# Side-chain substitutions in a minibinder against EngB

The target was EngB, a probable GTP-binding protein from Gammaproteobacteria. The site considered here was a largely helical surface bordered by loops.

Target sequence: MKCDFKYLDLQFVESAAEYAQCLNHEYPEIAFVGASNAGKSSAINAISNKKKLAKVSKTPGKTKLFNFFKSTNGYIVDFPGYGYSKVSKSQKKEWSKELPQYFDLRKNLSGVVIFTDIRNAMREVDVSMFEMLHQRKIPVLVVLTKSDKVSAEAATHTYGQVNEVFGYCLNFSIKDRESIRELIFSINELLSN

Starting binder, 63 residues: SDDDFIDFDKLSLSELKFMMHLMSPKWAKRYDELDDDDEQKKFLKRFRDALKEHGIDPEFFDQ

A model of the two together, with the target as the first chain:
Amino acid sequence: MKCDFKYLDLQFVESAAEYAQCLNHEYPEIAFVGASNAGKSSAINAISNKKKLAKVSKTPGKTKLFNFFKSTNGYIVDFPGYGYSKVSKSQKKEWSKELPQYFDLRKNLSGVVIFTDIRNAMREVDVSMFEMLHQRKIPVLVVLTKSDKVSAEAATHTYGQVNEVFGYCLNFSIKDRESIRELIFSINELLSN
Amino acid sequence: SDDDFIDFDKLSLSELKFMMHLMSPKWAKRYDELDDDDEQKKFLKRFRDALKEHGIDPEFFDQ
């Protein structure tokens, strides 16, 4: 039976460059990570039904590491895409120090969403991110983006392979209303942990 | 604060692997081409030694 769904009412709150500056709150929190071209920004806009919500986190040369959005059920922290070629030496240094610290120390972190393009899913950098999170027993959802760019058979095959290895994934396309509904549901499940 | 140095000796192999893939496609490609687990571990230790010598230097690691 189809149920009505609500888009996430995401509002940008603030950015922080260092873990020590991260917003202090008592709500559940999930993090969004992925390579620069993995479709994370488009996914954020789709689940919020807003055209430019993710634009704040994409300003070249001044992008902060931690970008906080508030939803009804908790916070989403959007990270810059990894492998972003315009990130300065000092920002790479901060990311390499601050990201493991965030995963070690953030008590409110109830899950992480890895966005990865279905056409080249779970590249080695994504696998490395999963391994760091799995070591720390942090729940991970893998979102296979741009699923409309492959055949239904290929999408099902890739889903099966990724699910077998990583355990919790879904296919996603901004053109597929049902996939948007499923991602919102999964995000709310992670926030309810 | 800029008080703390990253202690590269305390990073796990999975953390070194992530940092390598984050920082340098060239080093990451070389790592991925190794067929032997022991050689991959040795390569990650070489990467750690390079981090200790050069720091997080994109110009060095992009070469």

All structures and effects on binding came from structure prediction, so they are plausible estimates rather than measurements. Each variant was built on the best design so far, called the baseline. The first baseline, the starting binder, had no reliably predicted position on the target.

## Variant 1

K17Y and I56Y together were expected to reduce affinity. They put aromatic rings in the binder's first helix and a loop, but the binding geometry remained too uncertain to explain the loss.

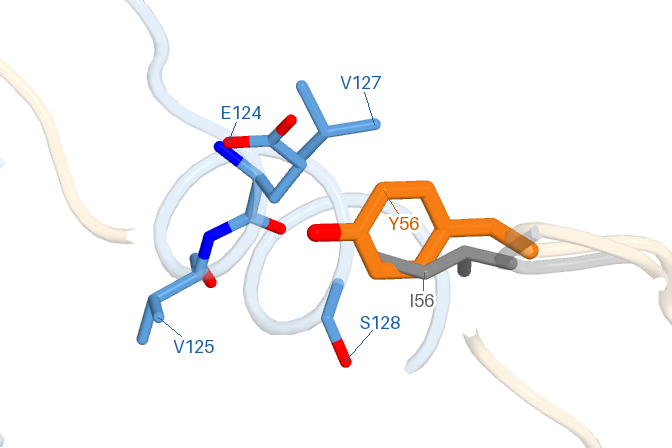
I56Y near target E124, V125, V127 and S128, with the old binder overlaid on the new pose, the old side chain gray, the new orange and target residues blue. Throughout, dashed lines are the polar contacts of just the one model drawn; the text counts only contacts that most of the models share.

## Variant 2

S1V was predicted to be harmless. A hydrophobic side chain replaced the small polar one at the binder's N terminus, and the docking stayed unresolved.

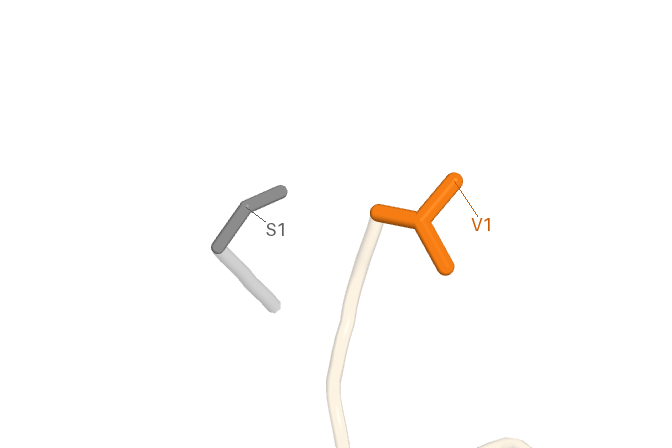
S1V, with the old binder overlaid on the new pose and no target residue close enough to draw.

## Variant 3

The pair S14R and D32K was predicted to be harmful. Both added positive charge, in the first and second helices respectively, but no dependable contacts linked that charge to the result.

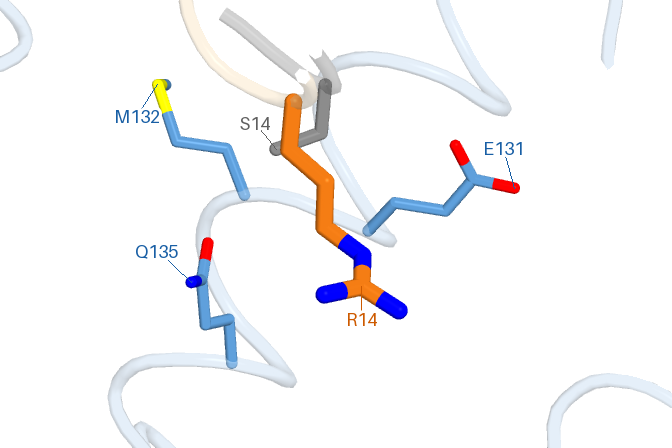
S14R beside target E131, M132 and Q135.

## Variant 4

With S1Y and I6Q, expected affinity was about the same. The N-terminal loop gained a ring and traded a hydrophobic side chain for an amide, without settling the binder's placement.

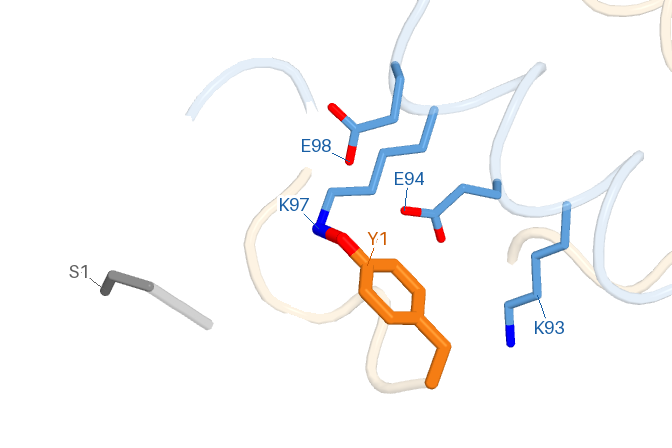
S1Y near target K93, E94, K97 and E98, with the old binder overlaid on the new pose.

## Variant 5

M23Y was predicted to be neutral. Neither flexible methionine nor rigid tyrosine at this first-helix position gave a trustworthy complex.

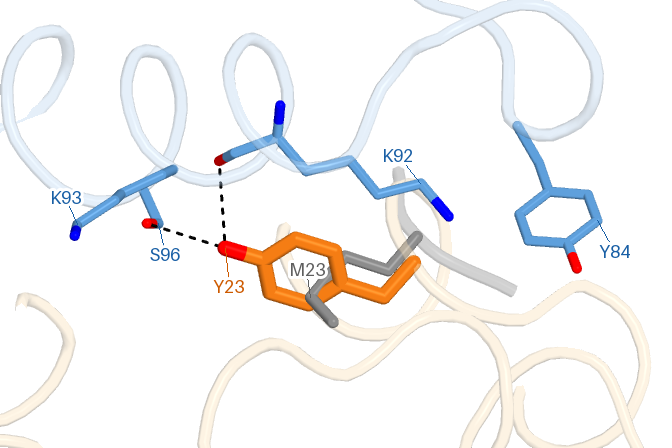
M23Y beside target Y84, K92, K93 and S96.

## Variant 6

Combining H21E, L22M and M23Q was expected to lower affinity. This stretch of the first helix became more polar and acidic, but its partners on the target remained unknown.

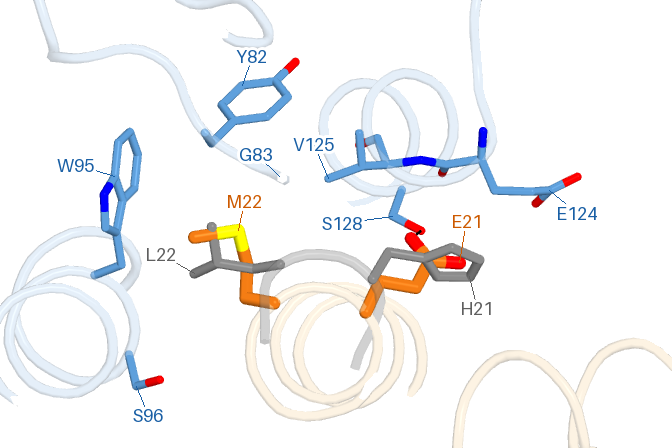
L22M and H21E among target Y82, W95, E124 and V125.

## Variant 7

F18A was predicted to be harmful. Cutting a phenyl ring back to a methyl group may have removed useful hydrophobic surface from the first helix, although neither model was reliable enough to show this.

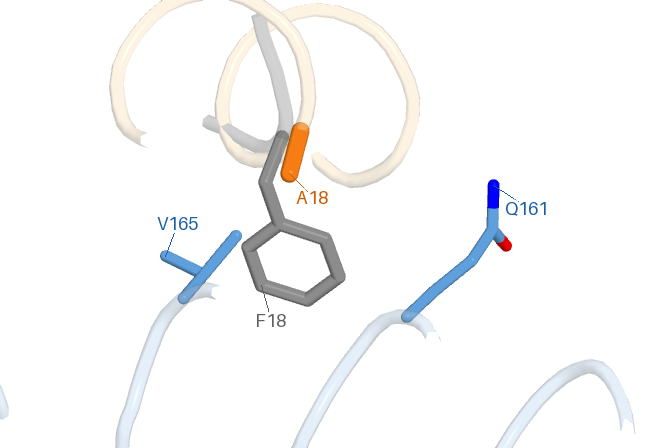
F18A near target Q161 and V165, with the old binder overlaid on the new pose.

## Variant 8

S14T with L22E was expected to reduce affinity. The first helix gained a branched side chain and exchanged a hydrophobic one for an acid. With the orientation still uncertain, neither could be singled out.

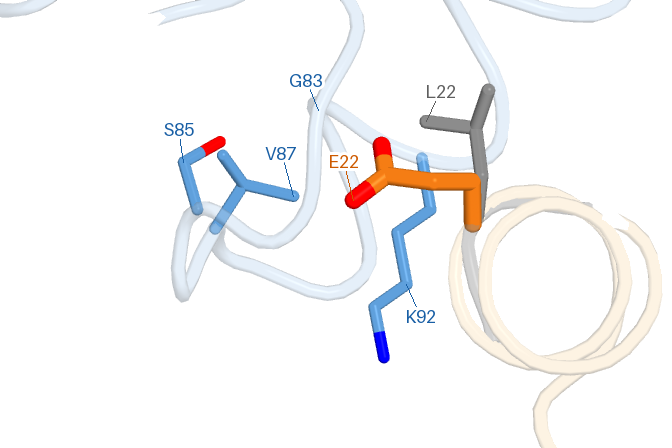
L22E near target G83, S85, V87 and K92, with the old binder overlaid on the new pose.

## Variant 9

S12M, S14Y and D32N were together predicted to be harmless. Contacts could now be assigned: binder Y14 lay against target M132 and Q135, and binder N32 against target E124, while M12, in a binder loop, found no consistent partner. These contacts brought no clear advantage, so the starting design remained the baseline.

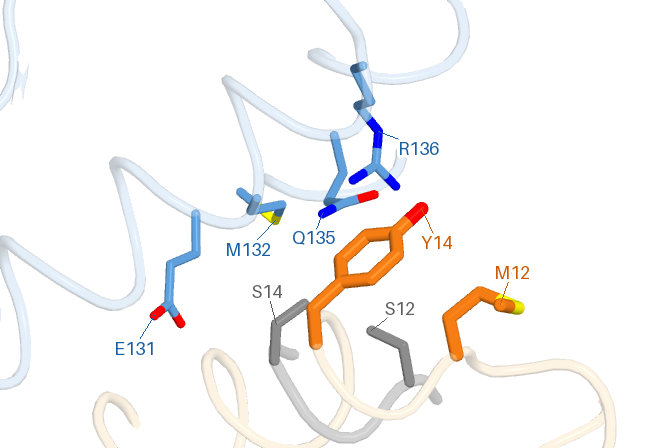
S14Y and S12M beside target E131, M132, Q135 and R136.

## Variant 10

A drop in affinity was expected from F18V and L22K. One shrank a hydrophobic side chain and the other replaced one with a charge, about a helical turn apart. No credible interface emerged to account for the drop.

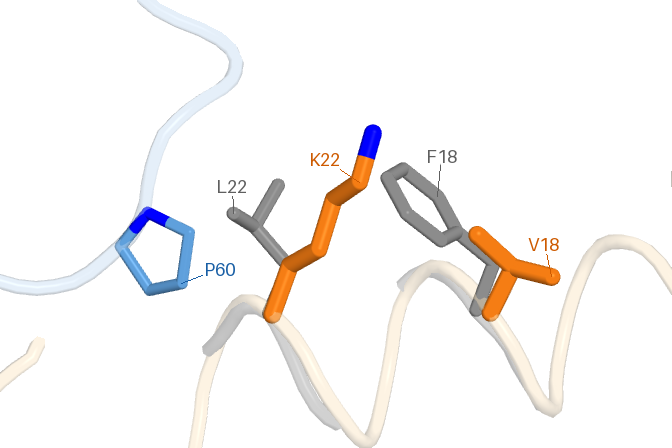
F18V and L22K with target P60, the old binder overlaid on the new pose.

## Variant 11

S12L, S14Y and F18I were jointly predicted to be harmful. Tyrosine 14 had appeared in the neutral variant 9, so the other differences, including loss of the F18 ring, may have mattered more. The placement was too doubtful to tell.

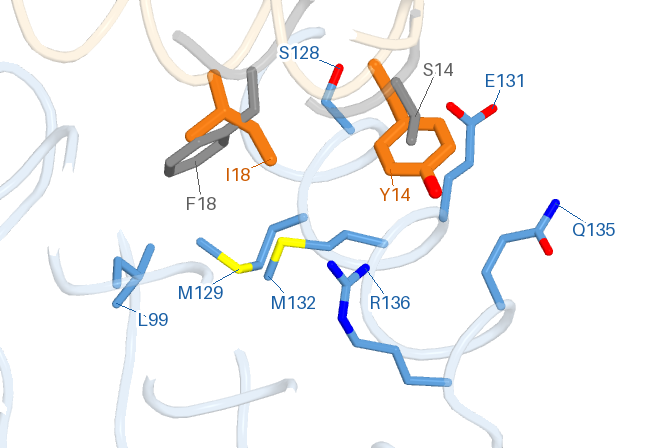
F18I and S14Y among target L99, S128, M129, M132 and Q135.

## Variant 12

E15D was expected to enhance affinity greatly. The binder now took up a defined position, with D15 in its first helix resting against target P100 and M132 and forming a salt bridge to target R136. Aspartate keeps glutamate's charge but is one methylene shorter, so the gain probably reflected a better fit of the acid to this spot. This variant became the baseline.

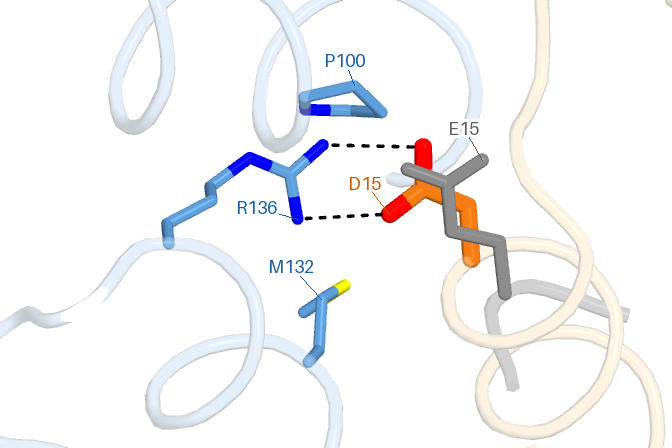
E15D beside target P100, M132 and R136.

## Variant 13

F18L with L22A was predicted to be very harmful. In the baseline, binder F18 nestled among target Y82, W95, V125, S128, M129 and M132, while binder L22 met target V87, K92 and W95. With both side chains smaller, the defined binding mode disappeared. They probably left this largely hydrophobic patch underfilled, though their separate effects were unknown.

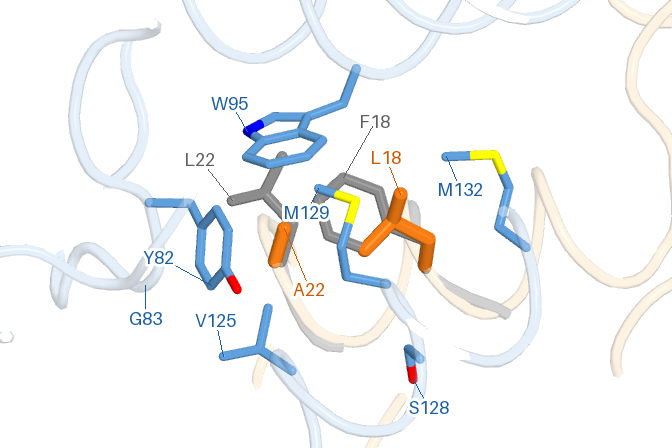
F18L and L22A among target Y82, W95, V125, M129 and M132.

## Variant 14

P58I was expected to reduce affinity. Proline, in the binder's fourth helix, touched target K89; isoleucine kept that contact and also reached target K92. The contacts therefore did not explain the loss. Proline's backbone rigidity may have helped shape this part of the binder.

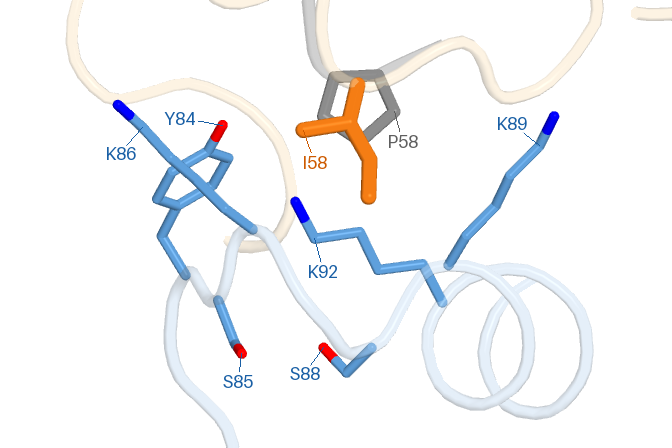
P58I beside target Y84, S88, K89 and K92.

## Variant 15

L22V and D32N together were predicted to be helpful. The smaller binder V22 stayed against target K92 and W95 but no longer reached target V87. Binder D32 had sat near the like charge of target E124, and neutral asparagine preserved that contact, presumably without the repulsion.

Elsewhere, target K92 gained a salt bridge with binder D62 and a contact with binder P58, while binder F18 lost touch with target V125. Neither substitution was tested alone, and both were carried into the new baseline.

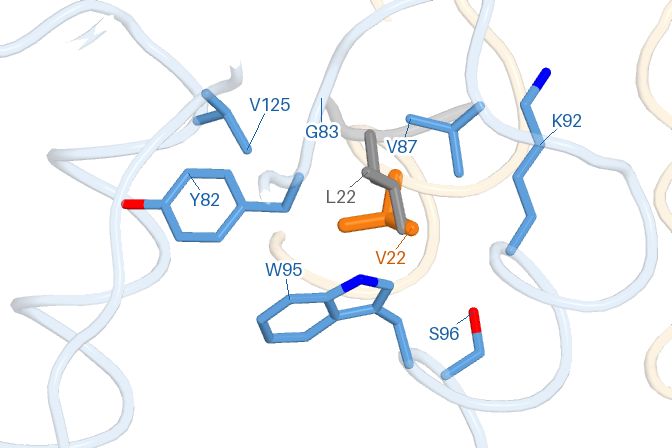
L22V among target Y82, V87, K92 and W95.

## Variant 16

S1N was expected to leave affinity essentially unchanged. Neither side chain engaged the target consistently, which fitted the earlier neutral results at this terminus. Serine was retained.

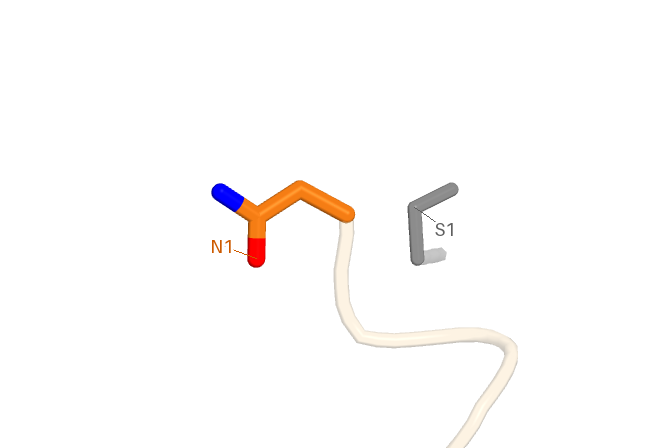
S1N, with the old binder overlaid on the new pose and no target residue within drawing range.

## Variant 17

The combination of S14A, M19V and I56L was expected to enhance affinity. Binder A14 stayed against target E131 but gave up serine's hydrogen bond to target Q135, which bonded to binder D15 instead. Binder V19 met target S96, as methionine had. In the binder loop, residue 56 shifted from target K93, S96 and K97 to K89, K92 and K93, whose hydrocarbon stems can accommodate a leucine.

Binder L11 also reached target P100, and binder F18 regained target V125. Meanwhile binder V22 left target K92, and binder P58 left both K89 and K92. The benefit may have come from this overall reseating, and all three substitutions entered the baseline.

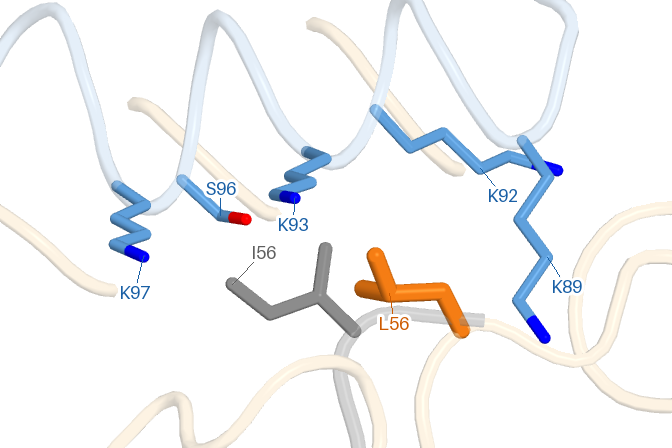
I56L beside target K89, K92, K93, S96 and K97.

## Variant 18

V19Q, M23E and L56W were predicted to be strongly harmful as a set. Binder Q19 remained against target S96 and added a hydrogen bond to the backbone of target W95. Binder E23 kept methionine's contact with target K92 and formed a salt bridge to it, but binder D62 lost its own bridge to that lysine. Binder W56 lay on target K92 and S96, abandoning K89 and K93.

Although binder D15 gained contact with target P100, binder V22 separated from target W95. The new polar bonds apparently could not offset the disturbed packing, and the baseline stood.

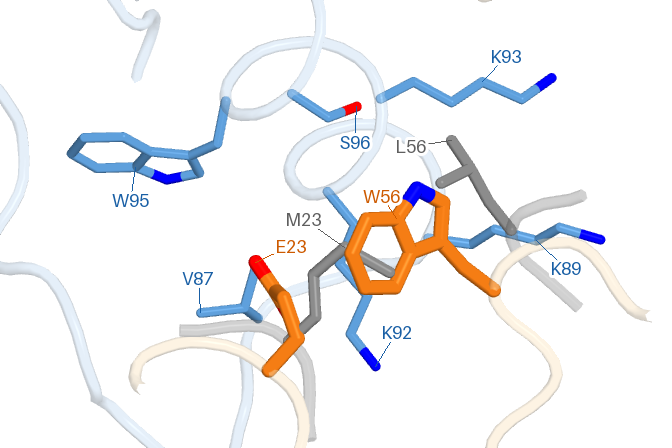
L56W and M23E among target K89, K92, K93, W95 and S96.

## What the predictions favored

Variant 17 was the best design overall, carrying S14A, E15D, M19V, L22V, D32N and I56L. Its interface was confidently modelled, and its predicted affinity was far better than that of the starting binder.

Final binder: SDDDFIDFDKLSLADLKFVMHVMSPKWAKRYNELDDDDEQKKFLKRFRDALKEHGLDPEFFDQ

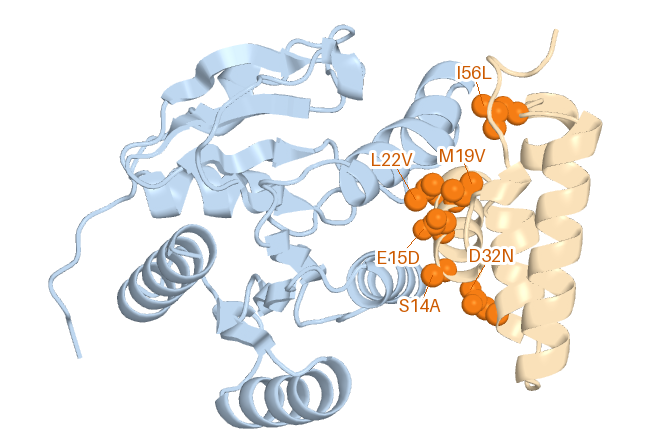
The final complex, with the target pale blue, the binder pale orange and side chains that differ from the start as orange spheres.

The predictions favored a hydrophobic center on the binder's first helix. Binder F18 lay among target Y82, W95, L99, V125, S128, M129 and M132, with binder V22 alongside on Y82 and W95. Around this center, charges were complementary: binder D15 paired with target R136, binder K17 with target E131, and binder D62 with target K92. The short acid at position 15 was the only substitution shown to help on its own.

At the margins, the favored combinations placed small side chains at binder positions 14 and 19, a neutral amide at 32 facing target E124, and leucine at 56 against the target's lysines. Binder position 1 accepted varied chemistry.

The predictions argued against shrinking binder F18 or replacing binder P58 with isoleucine. Alanine or a charge at binder position 22, and a bulky aromatic at 56, also appeared best avoided, although these were tested only alongside other substitutions.